Researcher: The target is a PilZ domain-containing protein from Chromatiaceae: MRLVTETEVSITRLASGQVITAKLINLSASGCAFHTDKVLDSGEELEILVRSPSERIEPLRRGARVARISQGESQHLVGVEFMNAED

The starting binder is a nanobody: QVQLQESGGGLVQAGGSLRLSCAASGSISNIRAMGWYRQAPGKEREFVAAINKDGGTKYRDSVKGRFTISRDNAKNTVYLQMNSLKPEDTAVYYCAAVELRLGRFYRYWGQGTQVTVSS

Folding the sequences together gives this model.
């Protein structure tokens, strides 16, 4: 089985469980941004899964909240903030 | 962990109503959402309705206007009021809850309750 882990991110919408594959744009300790053709809602909670290209590095799996959406013609730029368990 | 117990299913005539309940227990302090899914024989489990911690709701298009999800925070219980039931609503209805823990979501399922709508 071959792993496809480059710039892709898997997004699972909290309410419906729908899985979206999107193109990861950036990733930081506090959140990430990605492009998608799917319409997301501001404030929507998502699970973000970013697989490492190396099998030695665990995938990043985090709860997140949509903070920004920049609508484009065919692709939307979405920024999310990671959620902490302390809440 | 989180335990979910559904109740309120049964047999009802088309056009009738049922109210499902789902009580959550266990480690429930950081549940972000609760909701309902359903699965008819030979079909994939499908989303029905959800309510998030802030009270926002989301519905499958085919049930909007007929089904209403609500929550009693004091009892950690969600309800699904199902009105104007149709034979295509026949399914096992599963309660689901999503817990935020250690920065991740964990999803929990109830055992399901049968809803049968006869014509």

How does it sit, numbering each chain sequentially rather than by antibody convention?

Modeller: These structures and binding effects, however believable, are computed rather than measured. In the binder's CDR3 loop, F105 lies across a target patch including L14, E47 and M83, while G103 makes backbone hydrogen bonds to target R62 and G63. In CDR1, R32 forms a salt bridge with target E45. The binder's Y37, F47 and A50 meet the target loop at A15 and S16.

Researcher: Binder N30 hydrogen-bonds to target A85's backbone, and binder R104 rests against target R61. What is your verdict on N to R at position 30 with R to L at 104: help, hindrance or neither?

Modeller: A large predicted hindrance. No reliable binding pose emerges, so removing the positive charge beside target R61 is apparently not enough to make this pair work.

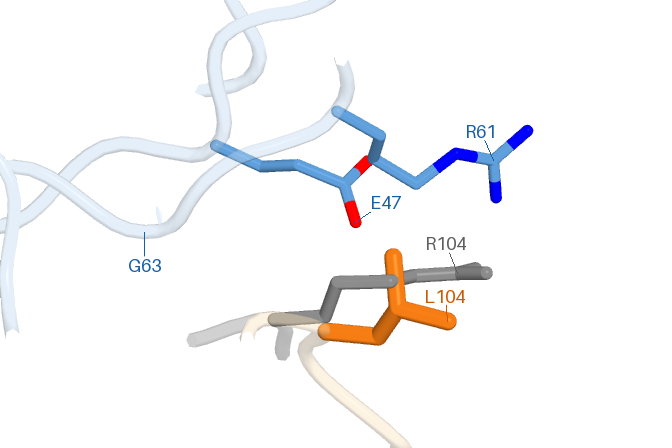
R to L at position 104, old side chain gray and new orange, with target E47, R61 and G63 in blue. Here and below, any dashes link polar atoms that lie close in one sampled model; some don't hold up in repeat predictions, and the text doesn't count them.

Researcher: Does R to K at position 32 with F to K at 105, changing the salt bridge partner and that broadly packed ring, bind less or more avidly?

Modeller: Far less avidly, by prediction, with no settled pose. Lysine may be a poor neighbor for the target's nonpolar L14 and M83.

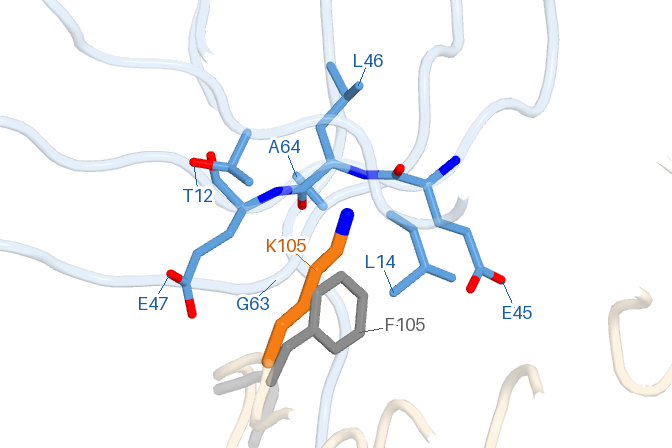
F to K at position 105, overlaid on the parent pose, with target L14, E45 and E47.

Researcher: At those same contacts, does R to Y at position 32 with F to L at 105 hurt binding?

Modeller: Yes, predicted binding suffers badly, and the placement is uncertain. Tyrosine cannot supply the charge that pairs with target E45, which may contribute.

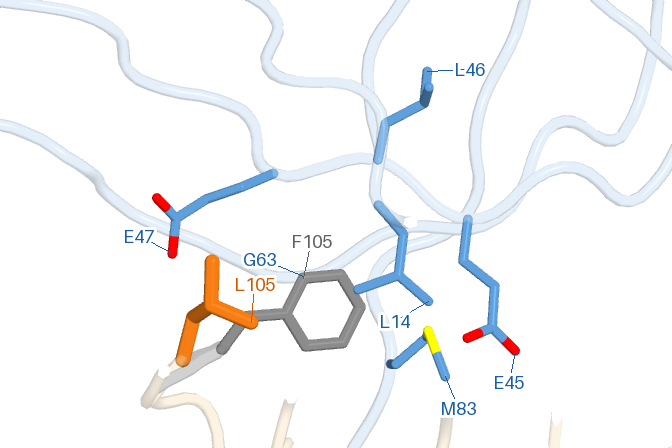
F to L at position 105, overlaid on the parent pose, with target L14, E47 and M83.

Researcher: Binder L102 only grazes target A85. Is L to G at position 102, with F to V at the well-packed 105, a weaker or stronger partner?

Modeller: Stronger, the predictions suggest, and it becomes the parent sequence. G102 still grazes target A85, and V105 keeps only target L14 and E47. Some other contacts with target L14 and A15 disappear, so contacts don't explain the gain. Glycine may let the loop turn more easily.

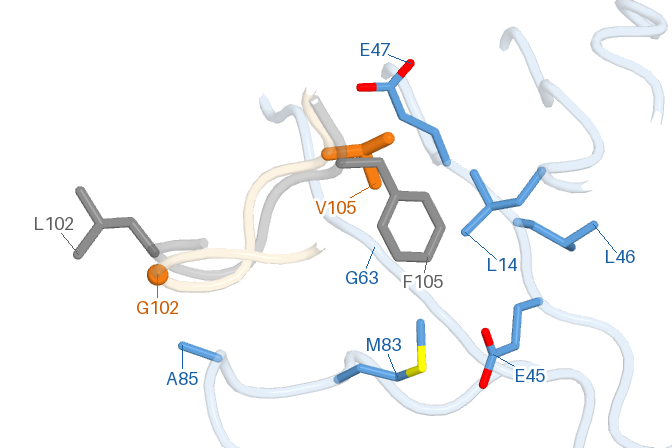
F to V at position 105 and L to G at 102, with target L14, E47 and A85.

Researcher: Binder R101 brushes target A85, and binder R107 now skims target T12 to L14 and G17. Your verdict on R to S at position 101 with R to W at 107?

Modeller: A major hindrance to computed binding. There is no dependable pose, though tryptophan may be too bulky there.

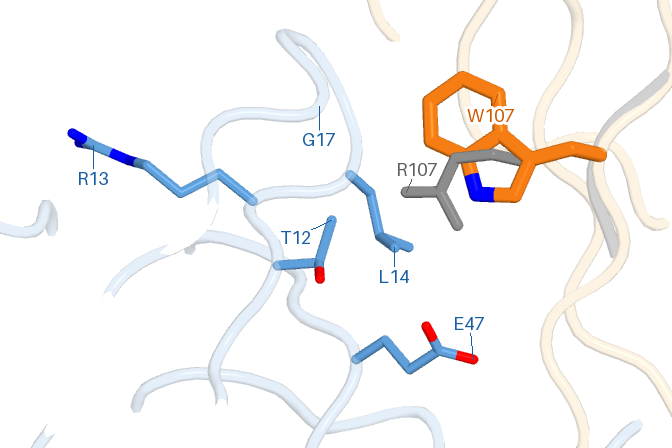
R to W at position 107, overlaid on the parent pose, with target T12, R13, L14 and G17.

Researcher: Does G to F at position 102, beside target A85, with R to D at 104, against target R61, bind less or more avidly?

Modeller: Much less avidly, as modelled. Aspartate might seem a natural partner for target R61, but no convincing complex supports that, and the new ring could also hamper the loop.

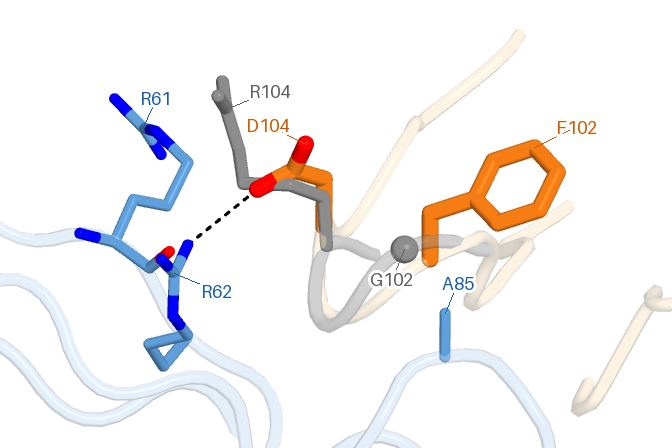
R to D at position 104 and G to F at 102, with target R61, R62 and A85.

Researcher: Binder N52 has no steady contact, and R101 still brushes target A85. Before I order N to T at position 52 with R to S at 101, does it hurt?

Modeller: No, it is predicted to help, and both mutations join the parent sequence. T52 lightly touches target A15, as S101 does target A85, which hardly explains the gain. Since serine is acceptable here, tryptophan at 107 looks the likelier cause of the earlier loss.

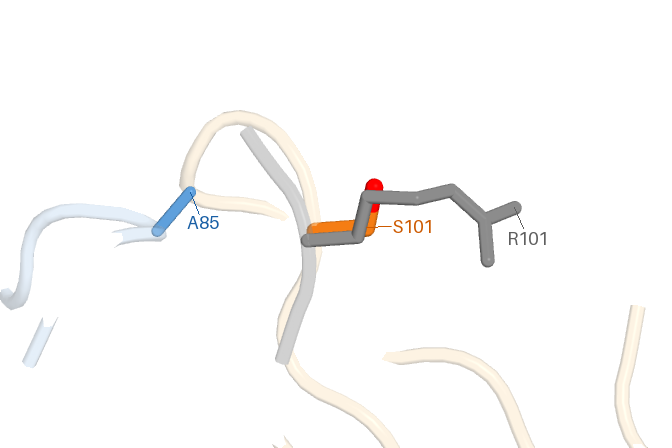
R to S at position 101, with target A85.

Researcher: Binder A50 nestles against target A15, and S101 skims target A85. Is A to Y at position 50 with S to M at 101 a help or a hindrance?

Modeller: A severe hindrance, by prediction, leaving no clear pose. A spot that fits alanine may lack room for tyrosine.

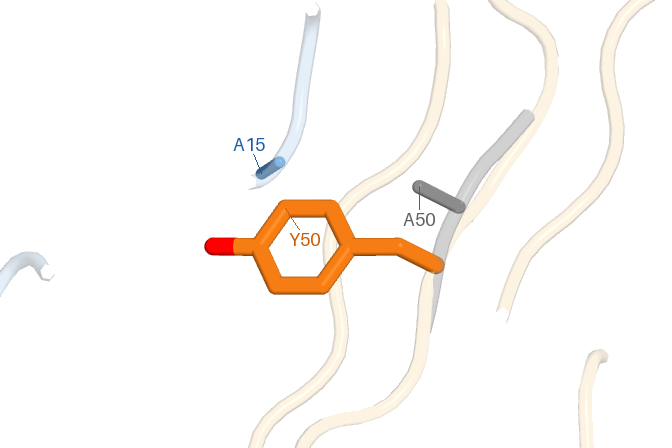
A to Y at position 50, with target A15.

Researcher: Binder L100 leans on target M83, and G103 bonds to target R62 and G63. How avidly does L to Q at position 100 with G to Y at 103 bind?

Modeller: Far less avidly than the parent sequence, as computed, and without a trustworthy pose. Glutamine may weaken the nonpolar packing, while tyrosine could obstruct the backbone pairing.

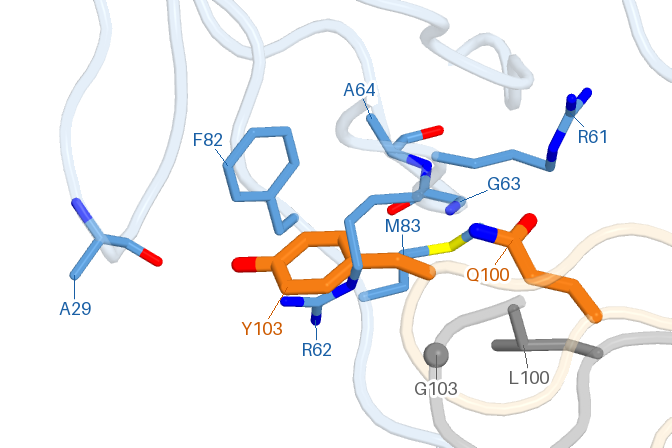
G to Y at position 103 and L to Q at 100, overlaid on the parent pose, with target R62, G63 and M83.

Researcher: Binder V105 sits against target L14 and E47. Does V to L at position 105, with G to W at the backbone-bonded 103, do harm?

Modeller: Yes, expected binding drops sharply, with no stable placement. Both variants replacing G103 fare badly, suggesting that close backbone approach needs glycine, though neither isolates it.

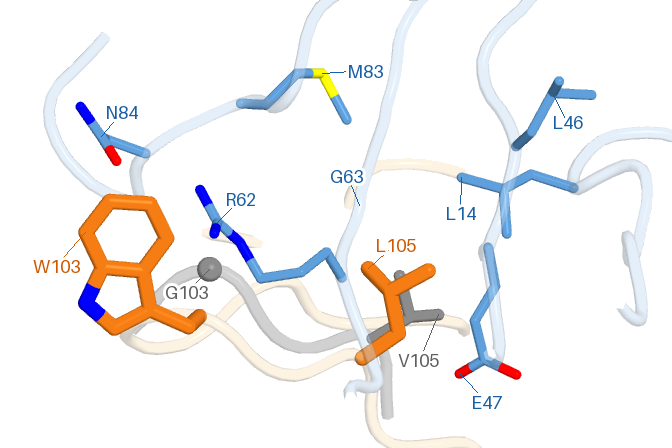
G to W at position 103 and V to L at 105, with target L14, E47, R62 and G63.

Researcher: Binder K58 lies near the similarly charged target R13. Is K to I at position 58, with L to H at 100 against target M83, weaker or stronger?

Modeller: Much weaker, it appears from the prediction, with the pose unresolved. Any relief of repulsion may be outweighed by putting polar histidine against methionine.

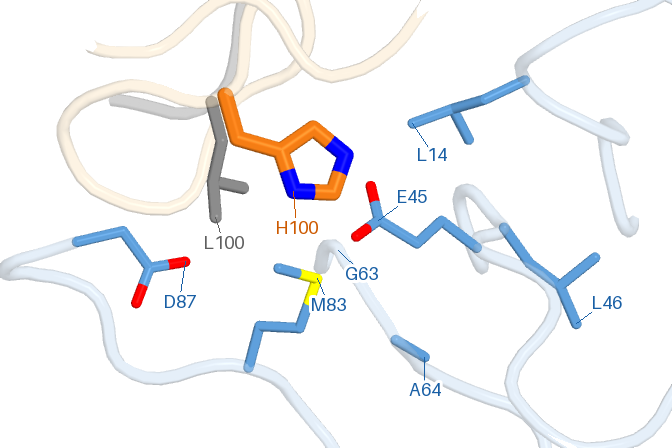
L to H at position 100, with target L14, E45 and M83.

Researcher: Binder R32 now touches target L14 and D87's backbone as well as E45. Your verdict on R to G at position 32 with L to F at 100, target M83's neighbor?

Modeller: A large computed hindrance, with no credible pose. Glycine gives up the salt bridge, and phenylalanine, although nonpolar, may have an unsuitable shape.

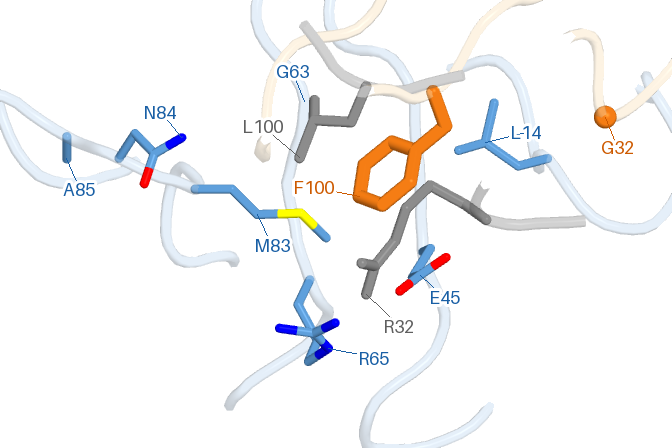
L to F at position 100 and R to G at 32, with target L14, E45 and M83.

Researcher: Neither K53 nor E99 of the binder makes steady contact. Does K to S at position 53 with E to R at 99 bind less or more avidly?

Modeller: More avidly, by prediction, making this the parent sequence. S53 stays uninvolved, but R99 forms a salt bridge with target D87. Binder S101 also gains a hydrogen bond to that aspartate, and binder N30 engages target A85 and E86's backbone. Swapping negative for positive probably suits the target's acidic end, although that mutation isn't isolated.

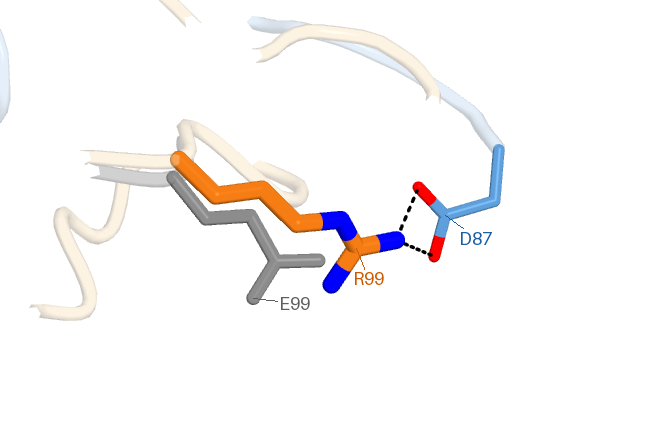
E to R at position 99, with target D87.

Researcher: Binder L100 now contacts target M83 and A85, and R104 remains against target R61. Does L to W at position 100 with R to D at 104 hurt?

Modeller: Yes, modelled binding suffers greatly, and no firm pose remains. Tryptophan may overfill the site, and aspartate may lose the packing offered by arginine's long chain.

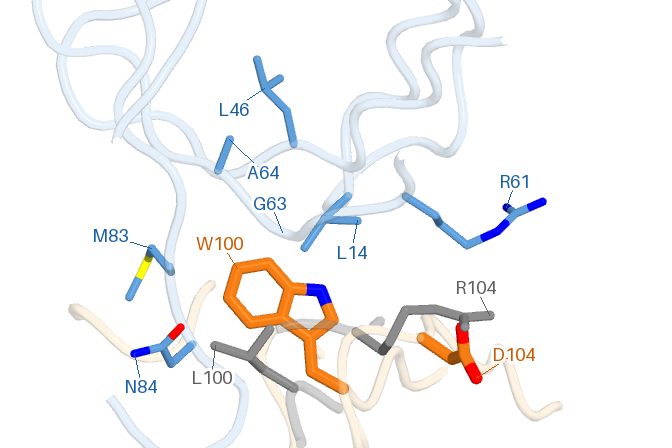
L to W at position 100 and R to D at 104, with target L14, R61 and M83.

Researcher: Binder R32 still pairs with target E45, and G102 now shares a backbone hydrogen bond with target A85. Is R to Y at position 32 with G to S at 102 weaker or stronger?

Modeller: Far weaker, the predictions indicate, with no reliable placement. Every variant replacing R32 fares badly, suggesting its reach and charge matter, though another mutation always accompanies it.

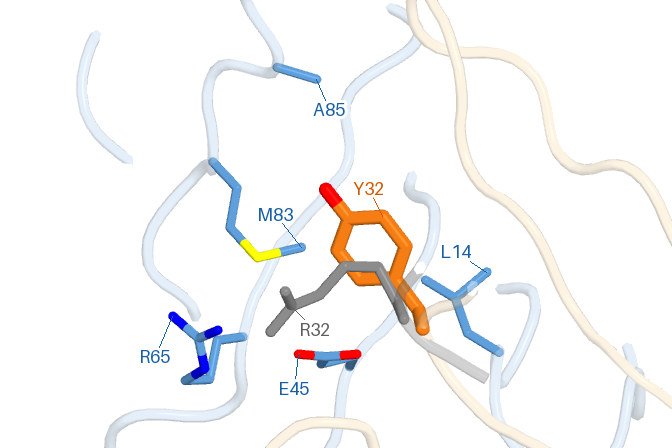
R to Y at position 32, with target L14, E45 and R65.

Researcher: Binder A50 meets target A15, and R107 now forms a salt bridge with target E47. Is A to F at position 50 with R to H at 107 a help, a hindrance or neither?

Modeller: A heavy predicted hindrance, with the pose in doubt. As with tyrosine, a ring at position 50 may crowd the target loop.

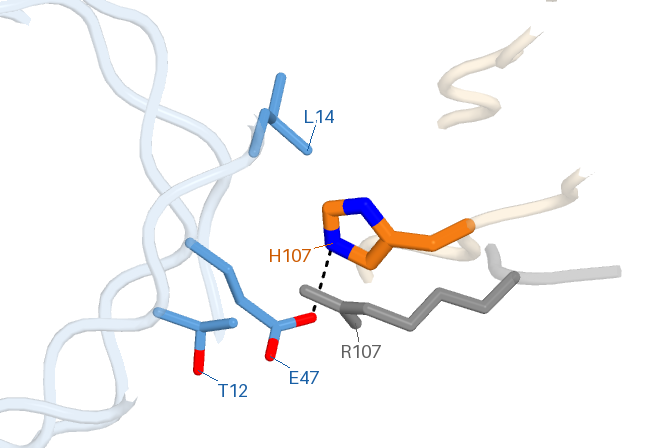
R to H at position 107, with target T12, L14 and E47.

Researcher: Binder S29 just reaches target D87. Does S to A at position 29, with R to K at the salt-bridged 107, bind less or more avidly?

Modeller: About equally, as computed, so the parent sequence stays. A29 makes no steady contact, and K107 merely brushes target G17. The bridge to target E47 therefore seems dispensable.

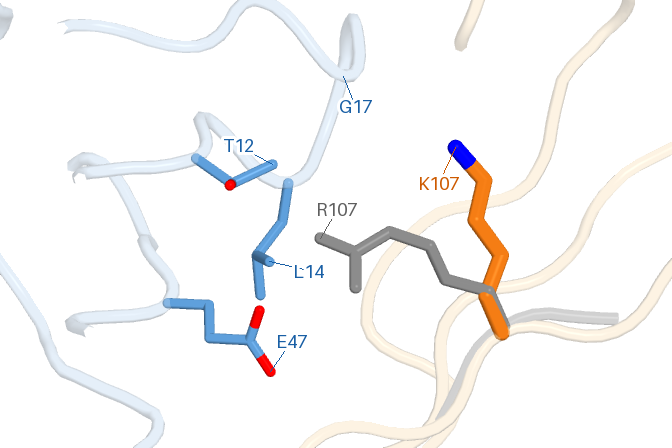
R to K at position 107, with target G17 and E47.

Researcher: Binder R99 and S101 both hold target D87. Does R to N at position 99 with S to Q at 101 hurt?

Modeller: Yes, predicted binding suffers. Neither new residue keeps a steady contact. Binder N30 loses its packing against target A85 and binder G103 a hydrogen bond to target N84, although binder R107 gains one to target L14. Releasing the target's acidic end is the likely cost.

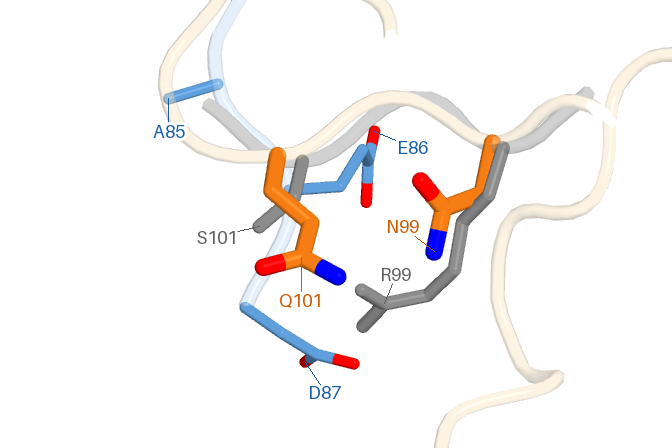
S to Q at position 101 and R to N at 99, with target A85, E86 and D87.

Researcher: Binder V98 presses against target L14, and G102 bonds to target A85. Is V to M at position 98 with G to M at 102 a weaker or stronger partner?

Modeller: Weaker, as modelled. M102 keeps the backbone bond, but M98 scarcely reaches target L14, and binder G103 loses its bond to target N84. Binder K58 also leaves target R13. Compact valine probably fits better, and methionine at 102 may shift the loop.

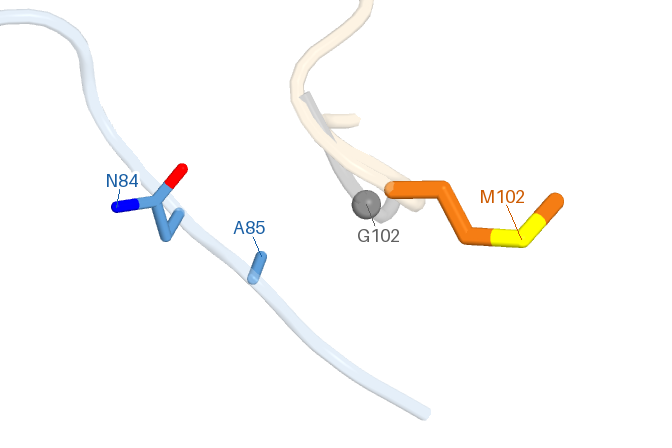
G to M at position 102, with target N84 and A85.

Researcher: Which design is best overall?

Modeller: The one carrying T52, S53, R99, S101, G102 and V105. It has a confidently modelled interface and is predicted to bind far better than the start: QVQLQESGGGLVQAGGSLRLSCAASGSISNIRAMGWYRQAPGKEREFVAAITSDGGTKYRDSVKGRFTISRDNAKNTVYLQMNSLKPEDTAVYYCAAVRLSGGRVYRYWGQGTQVTVSS

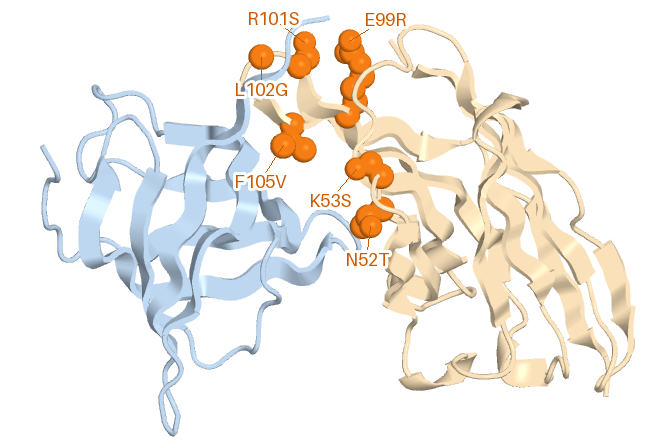
The whole final complex, with the target pale blue, the binder pale orange and side chains that differ from the start as orange spheres.

Researcher: What does this target want from a binder?

Modeller: Because mutations come in pairs, individual preferences are inferences. The predictions favor moderately sized nonpolar side chains on the target's L14 and M83 patch, supplied by binder V98, L100 and V105. They favor glycine at binder positions 102 and 103, where the backbone bonds to target R62, G63, N84 and A85, and small alanine at 50 against target A15.

They also favor positive charges facing the target's acids: binder R32 at target E45, and binder R99, supported by S101, at target D87. Binder K58 additionally pairs with target D41 and E44 in the final model, while position 107 tolerates lysine. Avoid aromatic rings at binder positions 50, 102 and 103, polar or bulky replacements for L100, and giving up the arginines at 32 and 99. Keep binder R104 too, since no variant replacing it improves predicted binding despite its positive neighbor.